The target is a glutaredoxin domain-containing protein from Actinomycetota.

Target sequence: MARDVVLYVEQPGSMEGTQTEEFLREMGVNFTIRNIADGDEKAVAELERLEASTTPVTVAGDEVIVGFDRERLEKLAKS

Starting antibody Fv, numbered sequentially along each chain: VH: QVQLQESGPGLVAPSQSLSITCTVSGFSLTGHFINWVRQPPGKGLEWLGMIDTDGYTYYNSALKSRLSISKDNSKSQVFLKMNSLHTDDTARYYCARWSVFFLGYWGQGTTVTVSS VL: DIVLTQSPASLSASVGETVTITCRASGNVGNYVAWYQQKQGKSPQLLVYYVSQRRDGVPSRFSGSGSGTQYSLKINSLQPDDFGSYYCQHQDDGATFGGGTKLEIK

Backbone model:
């Protein structure tokens, strides 16, 4: 069953944000990008609620993946 | 629940080294950065440095030559070392957990007095 | 290195008054500005982050604003519990604090 996937980033300039976006696209995951560098206050509030230590953050249901975690992102893509 | 607690020597002589330990609970050091901040009596907050999840360190440029931050993930401990102490290094020393936007969790701090 | 210049350094005010504390950055700091309250003998407590976002549980009488190099914390209708010290802060690949503002009861 497909899950709603949201990718939170700080762009431009984030290598890990770019790596994560490209990896998710390569794996065929449908996702929405939210960029907190653009003043997206709802995204900022969501990241604060998740207690995020850094970006990027990939959220799918209860799964929260911080950074470019290839193993967890690949598992997410195949679920 | 997230907790941080500092433990330090209390009184240290000038020219010696300071060592403080931050013990954390409720989260893993493999997933969070830890910062050090100090506050001299009656003065403001001064950021000292931080250590990231991979162990890379960042320091206040004015103090960099005297500072060393390290950690032991398995013991949930972060260490601050400051060399060549002066009496104006007397302060309350805090560790705090980094978030993208702020320092959200602080220990209660430990007071270090540098005096002969 | 970014330097934050906070003003005033100290301020006396009465309960019910409105006060504004300012923070000027030596360069553009964008939206990564936070404000902390510190009561005597206690650790700093986050009030506002991302310029204007209040942490959960922070009363709406606290509001942050600003852009570029100029930022403010406004406290409407001061309460007895609001007296203490206030710090602005910026973070990127490290952190820096303003010099602080001591808010005292008149």
């Amino acid at each position: 069953m497909a899950r709603d996937v949201v990718l939170y980033v700080e762009q431009p300039g984030s290598m890990e944000g770019t790596q994560t976006e490209e990896f998710l696209r390569e794996m065929g995951v449908n996702f929405t990008i939210r960029n907190i560098a653009d003043g997206d206050e709802k995204a900022v509030a969501e990241l604060e609620r998740l207690e995020a230590s850094t970006t990027p953050v990939t959220v799918a249901g209860d799964e929260v993946i911080v950074g470019f975690d290839r193993e967890r992102l690949e598992k997410l893509a195949k679920s | 629940q997230v907790q941080l607690q500092e433990s330090g020597p209390g009184l240290v002589a000038p020219s010696q080294s300071l060592s403080i330990t931050c013990t954390v609970s409720g989260f893993s050091l493999t997933g969070h950065f830890i910062n050090w901040v100090r506050q001299p009596p009656g003065k403001g907050l001064e950021w000292l440095g931080m250590i990231d999840t991979d162990g890379y360190t960042y320091y206040n440029s004015a103090l960099k030559s005297r500072l060393s931050i390290s950690k032991d993930n398995s013991k949930s401990q972060v260490f601050l070392k400051m060399n060549s102490l002066h009496t104006d290094d007397t302060a309350r020393y805090y560790c705090a957990r980094w978030s993208v936007f702020f320092l959200g969790y602080w220990g209660q701090g430990t007071t270090v007095t540098v005096s002969s | 290195d970014i330097v934050l210049t906070q003003s005033p350094a100290s301020l006396s005010a009465s309960v019910g008054e409105t006060v504004t504390i300012t923070c000027r950055a030596s360069g553009n700091v964008g939206n990564y500005v936070a404000w902390y309250q510190q009561k005597q003998g206690k650790s700093p407590q986050l009030l506002v982050y991302y310029v204007s976002q209040r942490r959960d549980g922070v009363p709406s009488r606290f509001s942050g604003s600003g852009s570029g190099t100029q930022y403010s914390l406004k406290i409407n209708s001061l309460q007895p519990d609001d007296f203490g010290s206030y710090y602005c802060q910026h973070q990127d690949d490290g952190a820096t604090f303003g010099g602080g503002t001591k808010l005292e009861i008149k």

Nothing here has been assayed, and all structures and effects on binding are computed predictions.

## Mutant 1: VH F101→M

VH F101, in CDR-H3, rests against the target's hydrophobic I36, V44 and L47. According to the prediction, the methionine mutant binds worse than the incumbent, here the starting design. It cannot be placed reliably on the target. In these surroundings, a flexible chain may fill the patch less well than a rigid ring.

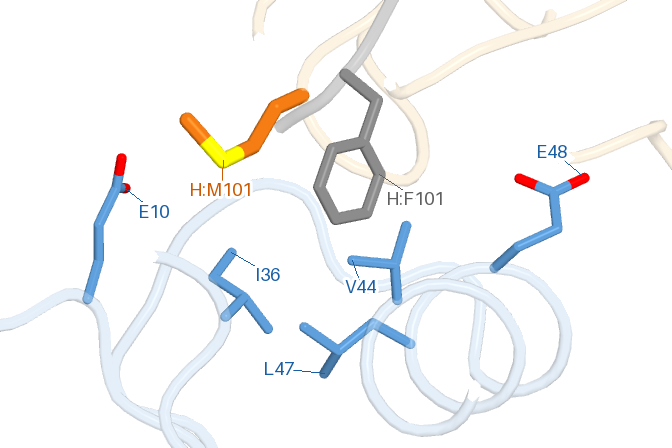
VH F101→M beside target I36, V44 and L47, with the old side chain gray, the new one orange and the target blue. Throughout, dashed lines are the polar contacts of just the one model drawn; the description keeps to bonds found in a majority of the models.

## Mutant 2: VH S99→G and Y105→W

In CDR-H3, S99 hydrogen-bonds to the backbone of target A52, and Y105 to target E51. With both swaps present, the binder's hold is predicted to loosen. No dependable pose emerges. Each swap removes a hydroxyl, and glycine may also slacken the loop, but their effects cannot be separated.

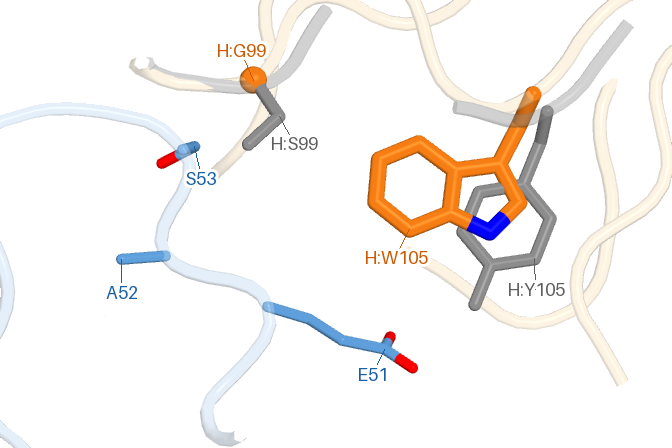
VH S99→G and Y105→W with target E51, A52 and S53.

## Mutant 3: VL Y50→F

VL Y50, in CDR-L2, lies against target G39 and V44 and hydrogen-bonds to the backbone of target I36 and G39. Predicted binding strength seems level with the incumbent, which stays. Phenylalanine loses the hydrogen bonds but keeps the packing, suggesting that the ring matters more than its hydroxyl.

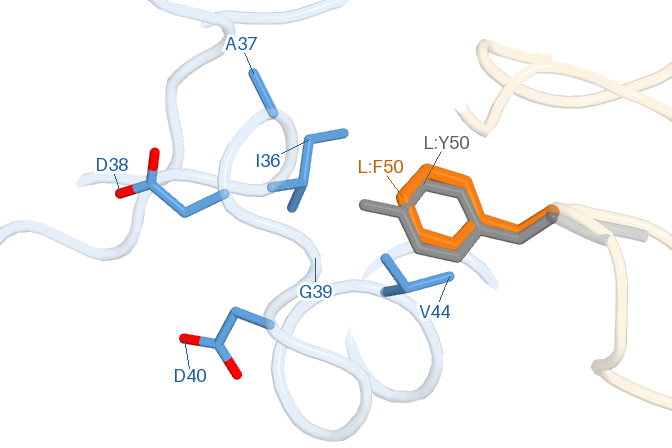
VL Y50→F with target I36 through D40 and V44.

## Mutant 4: VH R97→I and VL Y49→W

VH R97 of CDR-H3 forms a salt bridge with target E51, while the framework residue VL Y49 covers V44 and E48 on the target helix. Per the model, these swaps probably impair recognition. The complex is too uncertain to yield contacts. Isoleucine cannot pair with a carboxylate and tryptophan may crowd the helix, so either could be responsible.

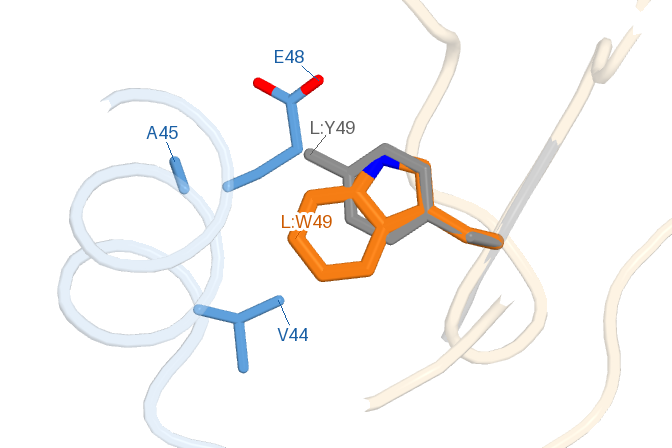
VL Y49→W, overlaid on the incumbent's pose, with target V44, A45 and E48.

## Mutant 5: VL Y50→P

Proline replaces the tyrosine that contacts target I36, G39 and V44. The prediction has this mutant binding worse than the incumbent. Its position on the target is unresolved. Unlike phenylalanine, proline offers no broad aromatic face, and it may also distort CDR-L2.

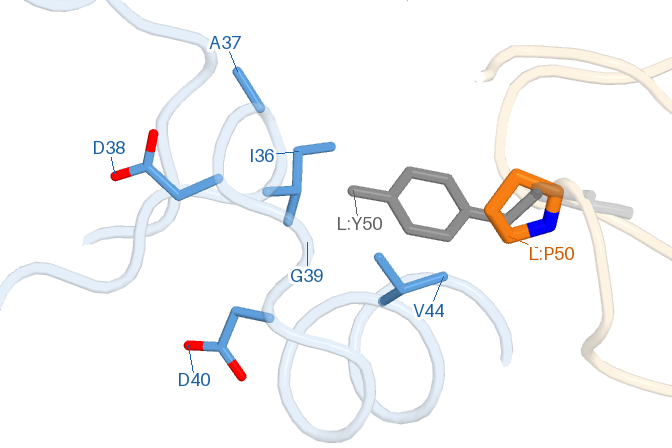
VL Y50→P, overlaid on the incumbent's pose, with target I36 through D40 and V44.

## Mutant 6: VL Y50→D

The same tyrosine, spanning target G39 and V44, now becomes aspartate. The hold on the target is expected to weaken, and no clear binding mode appears. Aspartate gives up the ring and brings negative charge near target D38 and D40. Together, the swaps at this position point to a need for an aromatic surface.

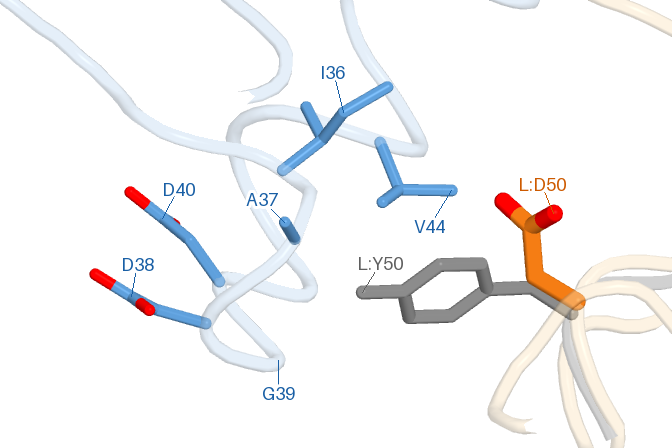
VL Y50→D, overlaid on the incumbent's pose, with target I36 through D40 and V44.

## Mutant 7: VH S99→G and VL A95→L

VH S99 bonds to the backbone of target A52, whereas VL A95, in CDR-L3, has no lasting target contact. Computed binding strength seems lower than for the incumbent. The pose is again unreliable. Sharing S99→G with mutant 2 makes glycine a suspect, although it is never tested alone.

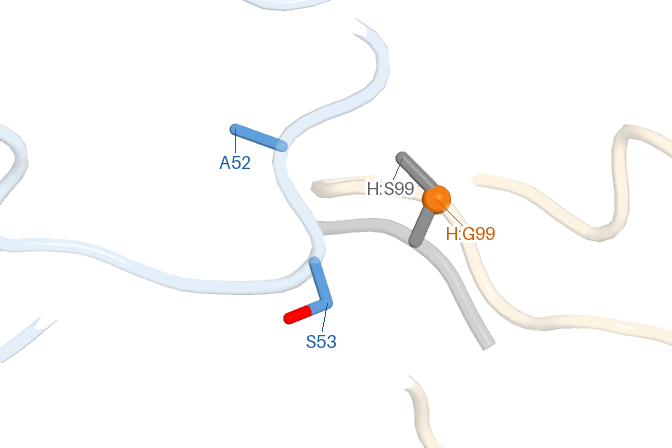
VH S99→G with target A52 and S53.

## Mutant 8: VH W98→L and V100→K

In CDR-H3, W98 grazes target S53, while V100 nestles against target A52 and T54 and makes a backbone-to-backbone hydrogen bond with A52. In the model, the pair probably harms recognition. No trustworthy contacts can be read. Lysine may be too long and polar for this close fit, or the loop may need tryptophan for its shape.

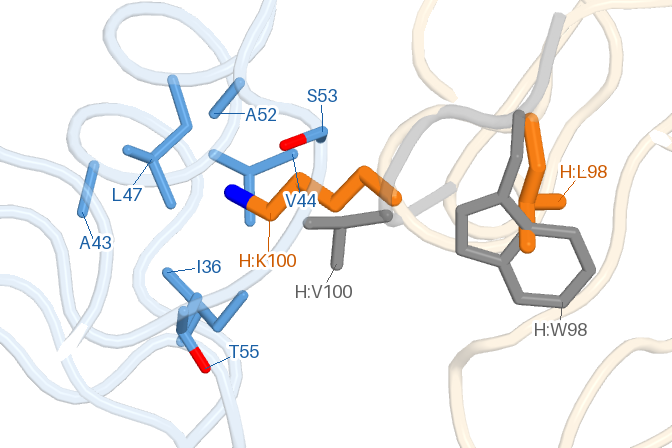
VH W98→L and V100→K, overlaid on the incumbent's pose, near target L47, A52, S53 and T55.

## Mutant 9: VH H32→M

VH H32, in CDR-H1, only brushes target E51 and S53. The methionine mutant is predicted to bind better and becomes the incumbent.

M32 itself makes just a glancing contact with target E51. Elsewhere, VL Y50 gains a hydrogen bond to target E10 and packing against I36, and VL Q53 bonds to the backbone of target E41. VH G31, S99 and Y105 lose their hydrogen bonds to the target. The Fv may settle differently, but the contacts do not clearly explain the gain.

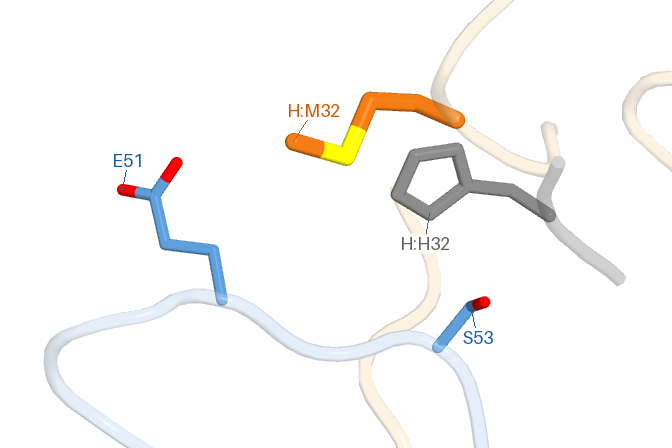
VH H32→M with target E51 and S53.

## Mutant 10: VH F33→S and V100→F

VH F33, in CDR-H1, leans on target S53, and VH V100 fits against the target loop from A52 to T54. With these swaps, the hold is predicted to loosen greatly. The model finds no convincing arrangement. Serine removes a packing surface, while phenylalanine may overfill the space valine occupies, and both could contribute.

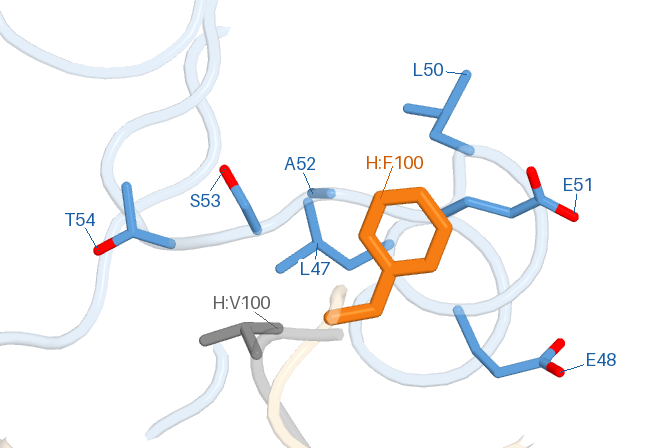
VH V100→F, overlaid on the incumbent's pose, with target L47, E48 and L50 through T54.

## Mutant 11: VH M32→Q and VL Q53→L

VH M32 skims target E51. VL Q53, in CDR-L2, contacts target E41 and V44 and bonds to the E41 backbone. Predicted strength seems about equal to that of the incumbent, so neither swap is kept.

Q32 hydrogen-bonds to the backbone of target E51, and L53 exchanges glutamine's hydrogen bond for packing that extends to target A45. VH G31 and S99 recover their bonds, while VH W98 loses its hold on target S53 and VL Y50 trades a bond to target E10 for one to the G39 backbone. Gains and losses plausibly cancel.

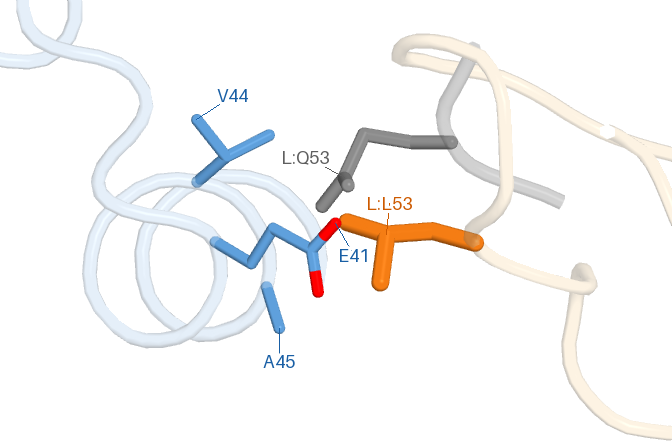
VL Q53→L with target E41, V44 and A45.

## Mutant 12: VL Y32→N and Y49→G

VL Y32, in CDR-L1, both touches and hydrogen-bonds to target E10, and VL Y49 covers target V44 and E48. Per the model, the swaps probably impair recognition severely. No credible pose remains. Removing two rings likely strips away much of the VL contact surface, though the share of each is unknown.

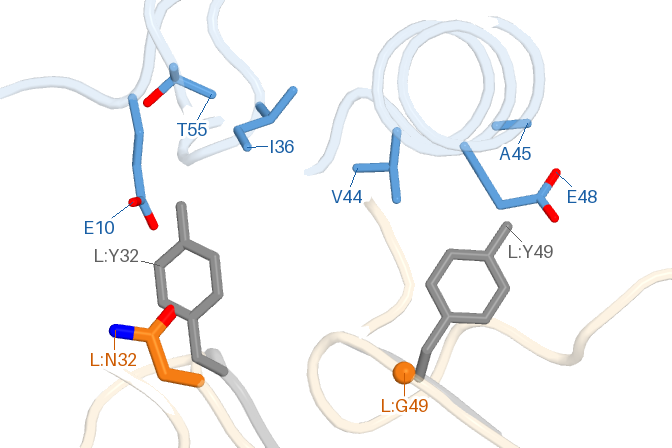
VL Y32→N and Y49→G, overlaid on the incumbent's pose, with target E10, I36, V44 and E48.

## Mutant 13: VL Q53→L and Q91→R

VL Q53 lies against target E41 and V44 and bonds to the E41 backbone, while VL Q91, in CDR-L3, makes no persistent target contact. According to the prediction, this mutant binds better, and it takes over as the incumbent.

L53 keeps the packing, and R91 forms a salt bridge with target E10. VH G31 and V100 gain backbone bonds to target S53, VH F33 shifts to target T54, and VH F101 loses touch with target L47. The new charge pair is an appealing explanation on this acidic surface, but neither swap is tested alone.

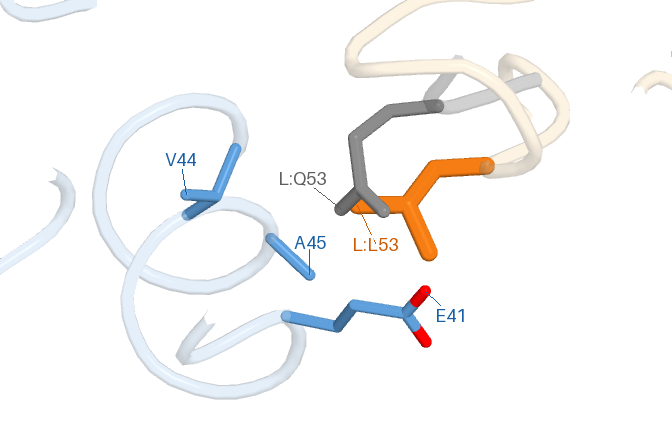
VL Q53→L shown against target E41, V44 and A45.

## Mutant 14: VH F101→T and VL Y32→F

VH F101 now contacts target I36 and V44, and VL Y32 hydrogen-bonds to target E10. Provided both swaps are present, the hold is predicted to tighten, and the pair is carried forward.

T101 has no stable target contact, while F32 lies against target E10 and I36. VL Y50 gains a bond to the backbone of target D40, although VH V100, VH Y105 and VL R55 lose polar links to target S53, E51 and E48, respectively. F32 may take over the covering of I36, with VL R91 already serving E10. That could explain why losing the VH F101 ring is tolerated here but not in mutant 1, though neither swap can be credited alone.

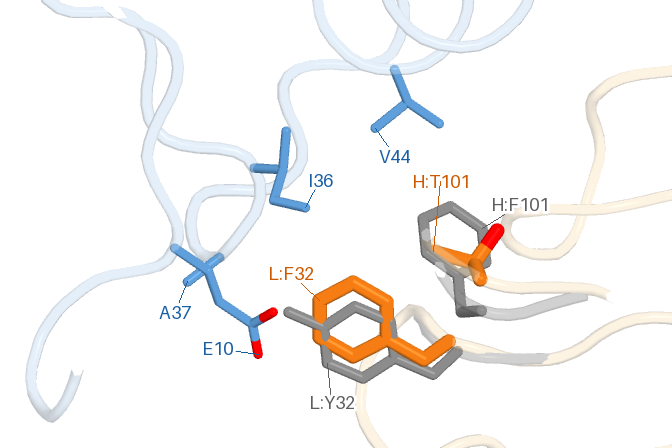
VL Y32→F and VH F101→T with target E10, I36, A37 and V44.

## Mutant 15: VL N31→S

VL N31, in CDR-L1, lightly touches target G39. Modelled binding strength seems unchanged, and the incumbent stands. Serine makes the same faint contact, while VL Y50 adds packing against target D40. This peripheral position appears to accept either small polar residue.

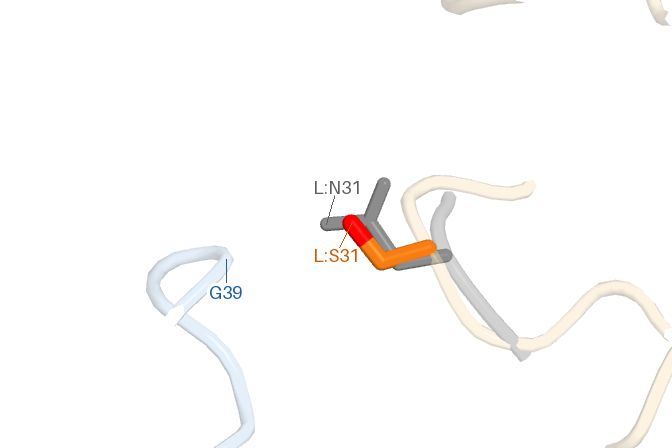
VL N31→S with target G39.

## Mutant 16: VH F102→H

VH F102, in CDR-H3, sits against E48 on the target helix. The model indicates that histidine probably enhances recognition, making this mutant the incumbent. H102 hydrogen-bonds to target E48, and VH S99 gains a bond to the same glutamate. Histidine likely suits the site because it keeps a flat ring while offering the carboxylate a donor that phenylalanine lacks.

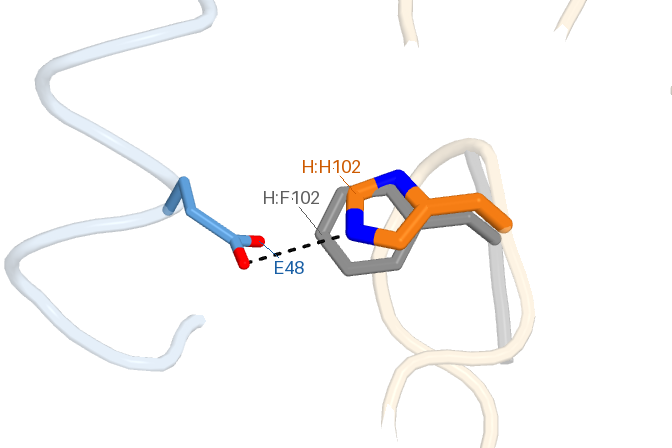
VH F102→H with target E48.

## Mutant 17: VH D54→G and VL V29→I

Neither VH D54, in CDR-H2, nor VL V29, in CDR-L1, maintains contact with the target. The mutant is predicted to bind no differently from the incumbent and is set aside. Both new residues also stay off the interface, which probably accounts for the lack of effect.

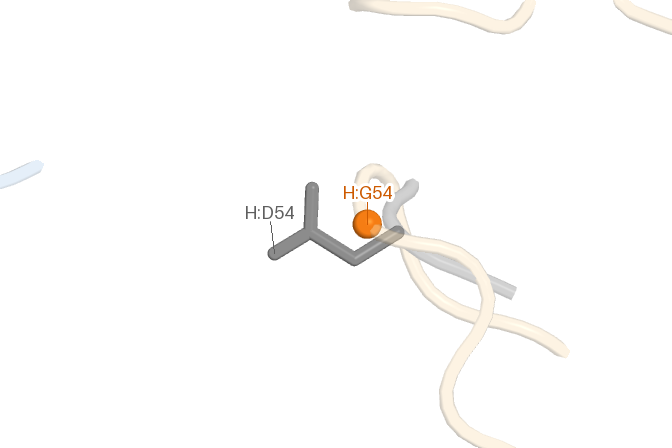
VH D54→G, with no target residue close enough to be drawn.

## What the predictions favor

The best design is mutant 16, which carries VH H32→M, F101→T and F102→H with VL Y32→F, Q53→L and Q91→R. It is predicted to bind far better than the starting design, with a confidently modelled interface.

Final sequence: VH: QVQLQESGPGLVAPSQSLSITCTVSGFSLTGMFINWVRQPPGKGLEWLGMIDTDGYTYYNSALKSRLSISKDNSKSQVFLKMNSLHTDDTARYYCARWSVTHLGYWGQGTTVTVSS VL: DIVLTQSPASLSASVGETVTITCRASGNVGNFVAWYQQKQGKSPQLLVYYVSLRRDGVPSRFSGSGSGTQYSLKINSLQPDDFGSYYCQHRDDGATFGGGTKLEIK

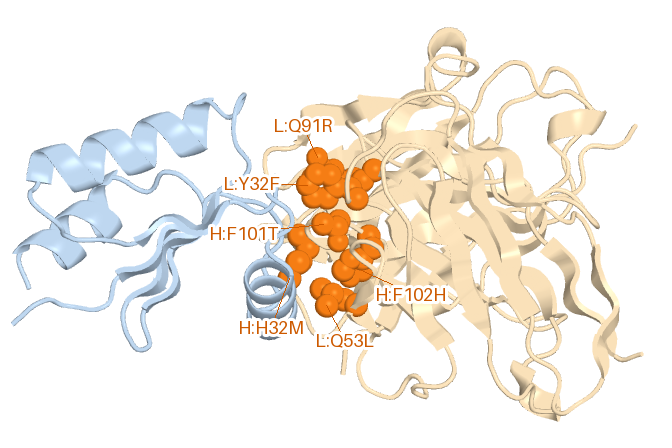
The final complex, with the target pale blue, the binder pale orange and side chains that differ from the start as orange spheres.

The predictions favor charged or hydrogen-bonding partners for the target's glutamates: arginine at VH 97 for E51 and at VL 91 for E10, histidine at VH 102 and serine at VH 99 for E48, and serine at VL 52 for E41. Between these, they favor nonpolar cover over target I36, G39, V44 and A45, supplied by rings at VL 32, 49 and 50 and leucine at VL 53. The ring at VL 50 seems to matter more than its hydroxyl. Along the target's A52 to T54 loop, the favored fit uses compact valine at VH 100, methionine at VH 32 and the backbone of VH G31.

The clearest swaps to avoid are proline or aspartate at VL 50 and, in the starting context, methionine at VH 101. Paired swaps also argue, less directly, against glycine at VH 99, long or bulky residues at VH 100, replacing VH R97, W98 or F33, shrinking VL 32, and exchanging VL Y49 for glycine or tryptophan.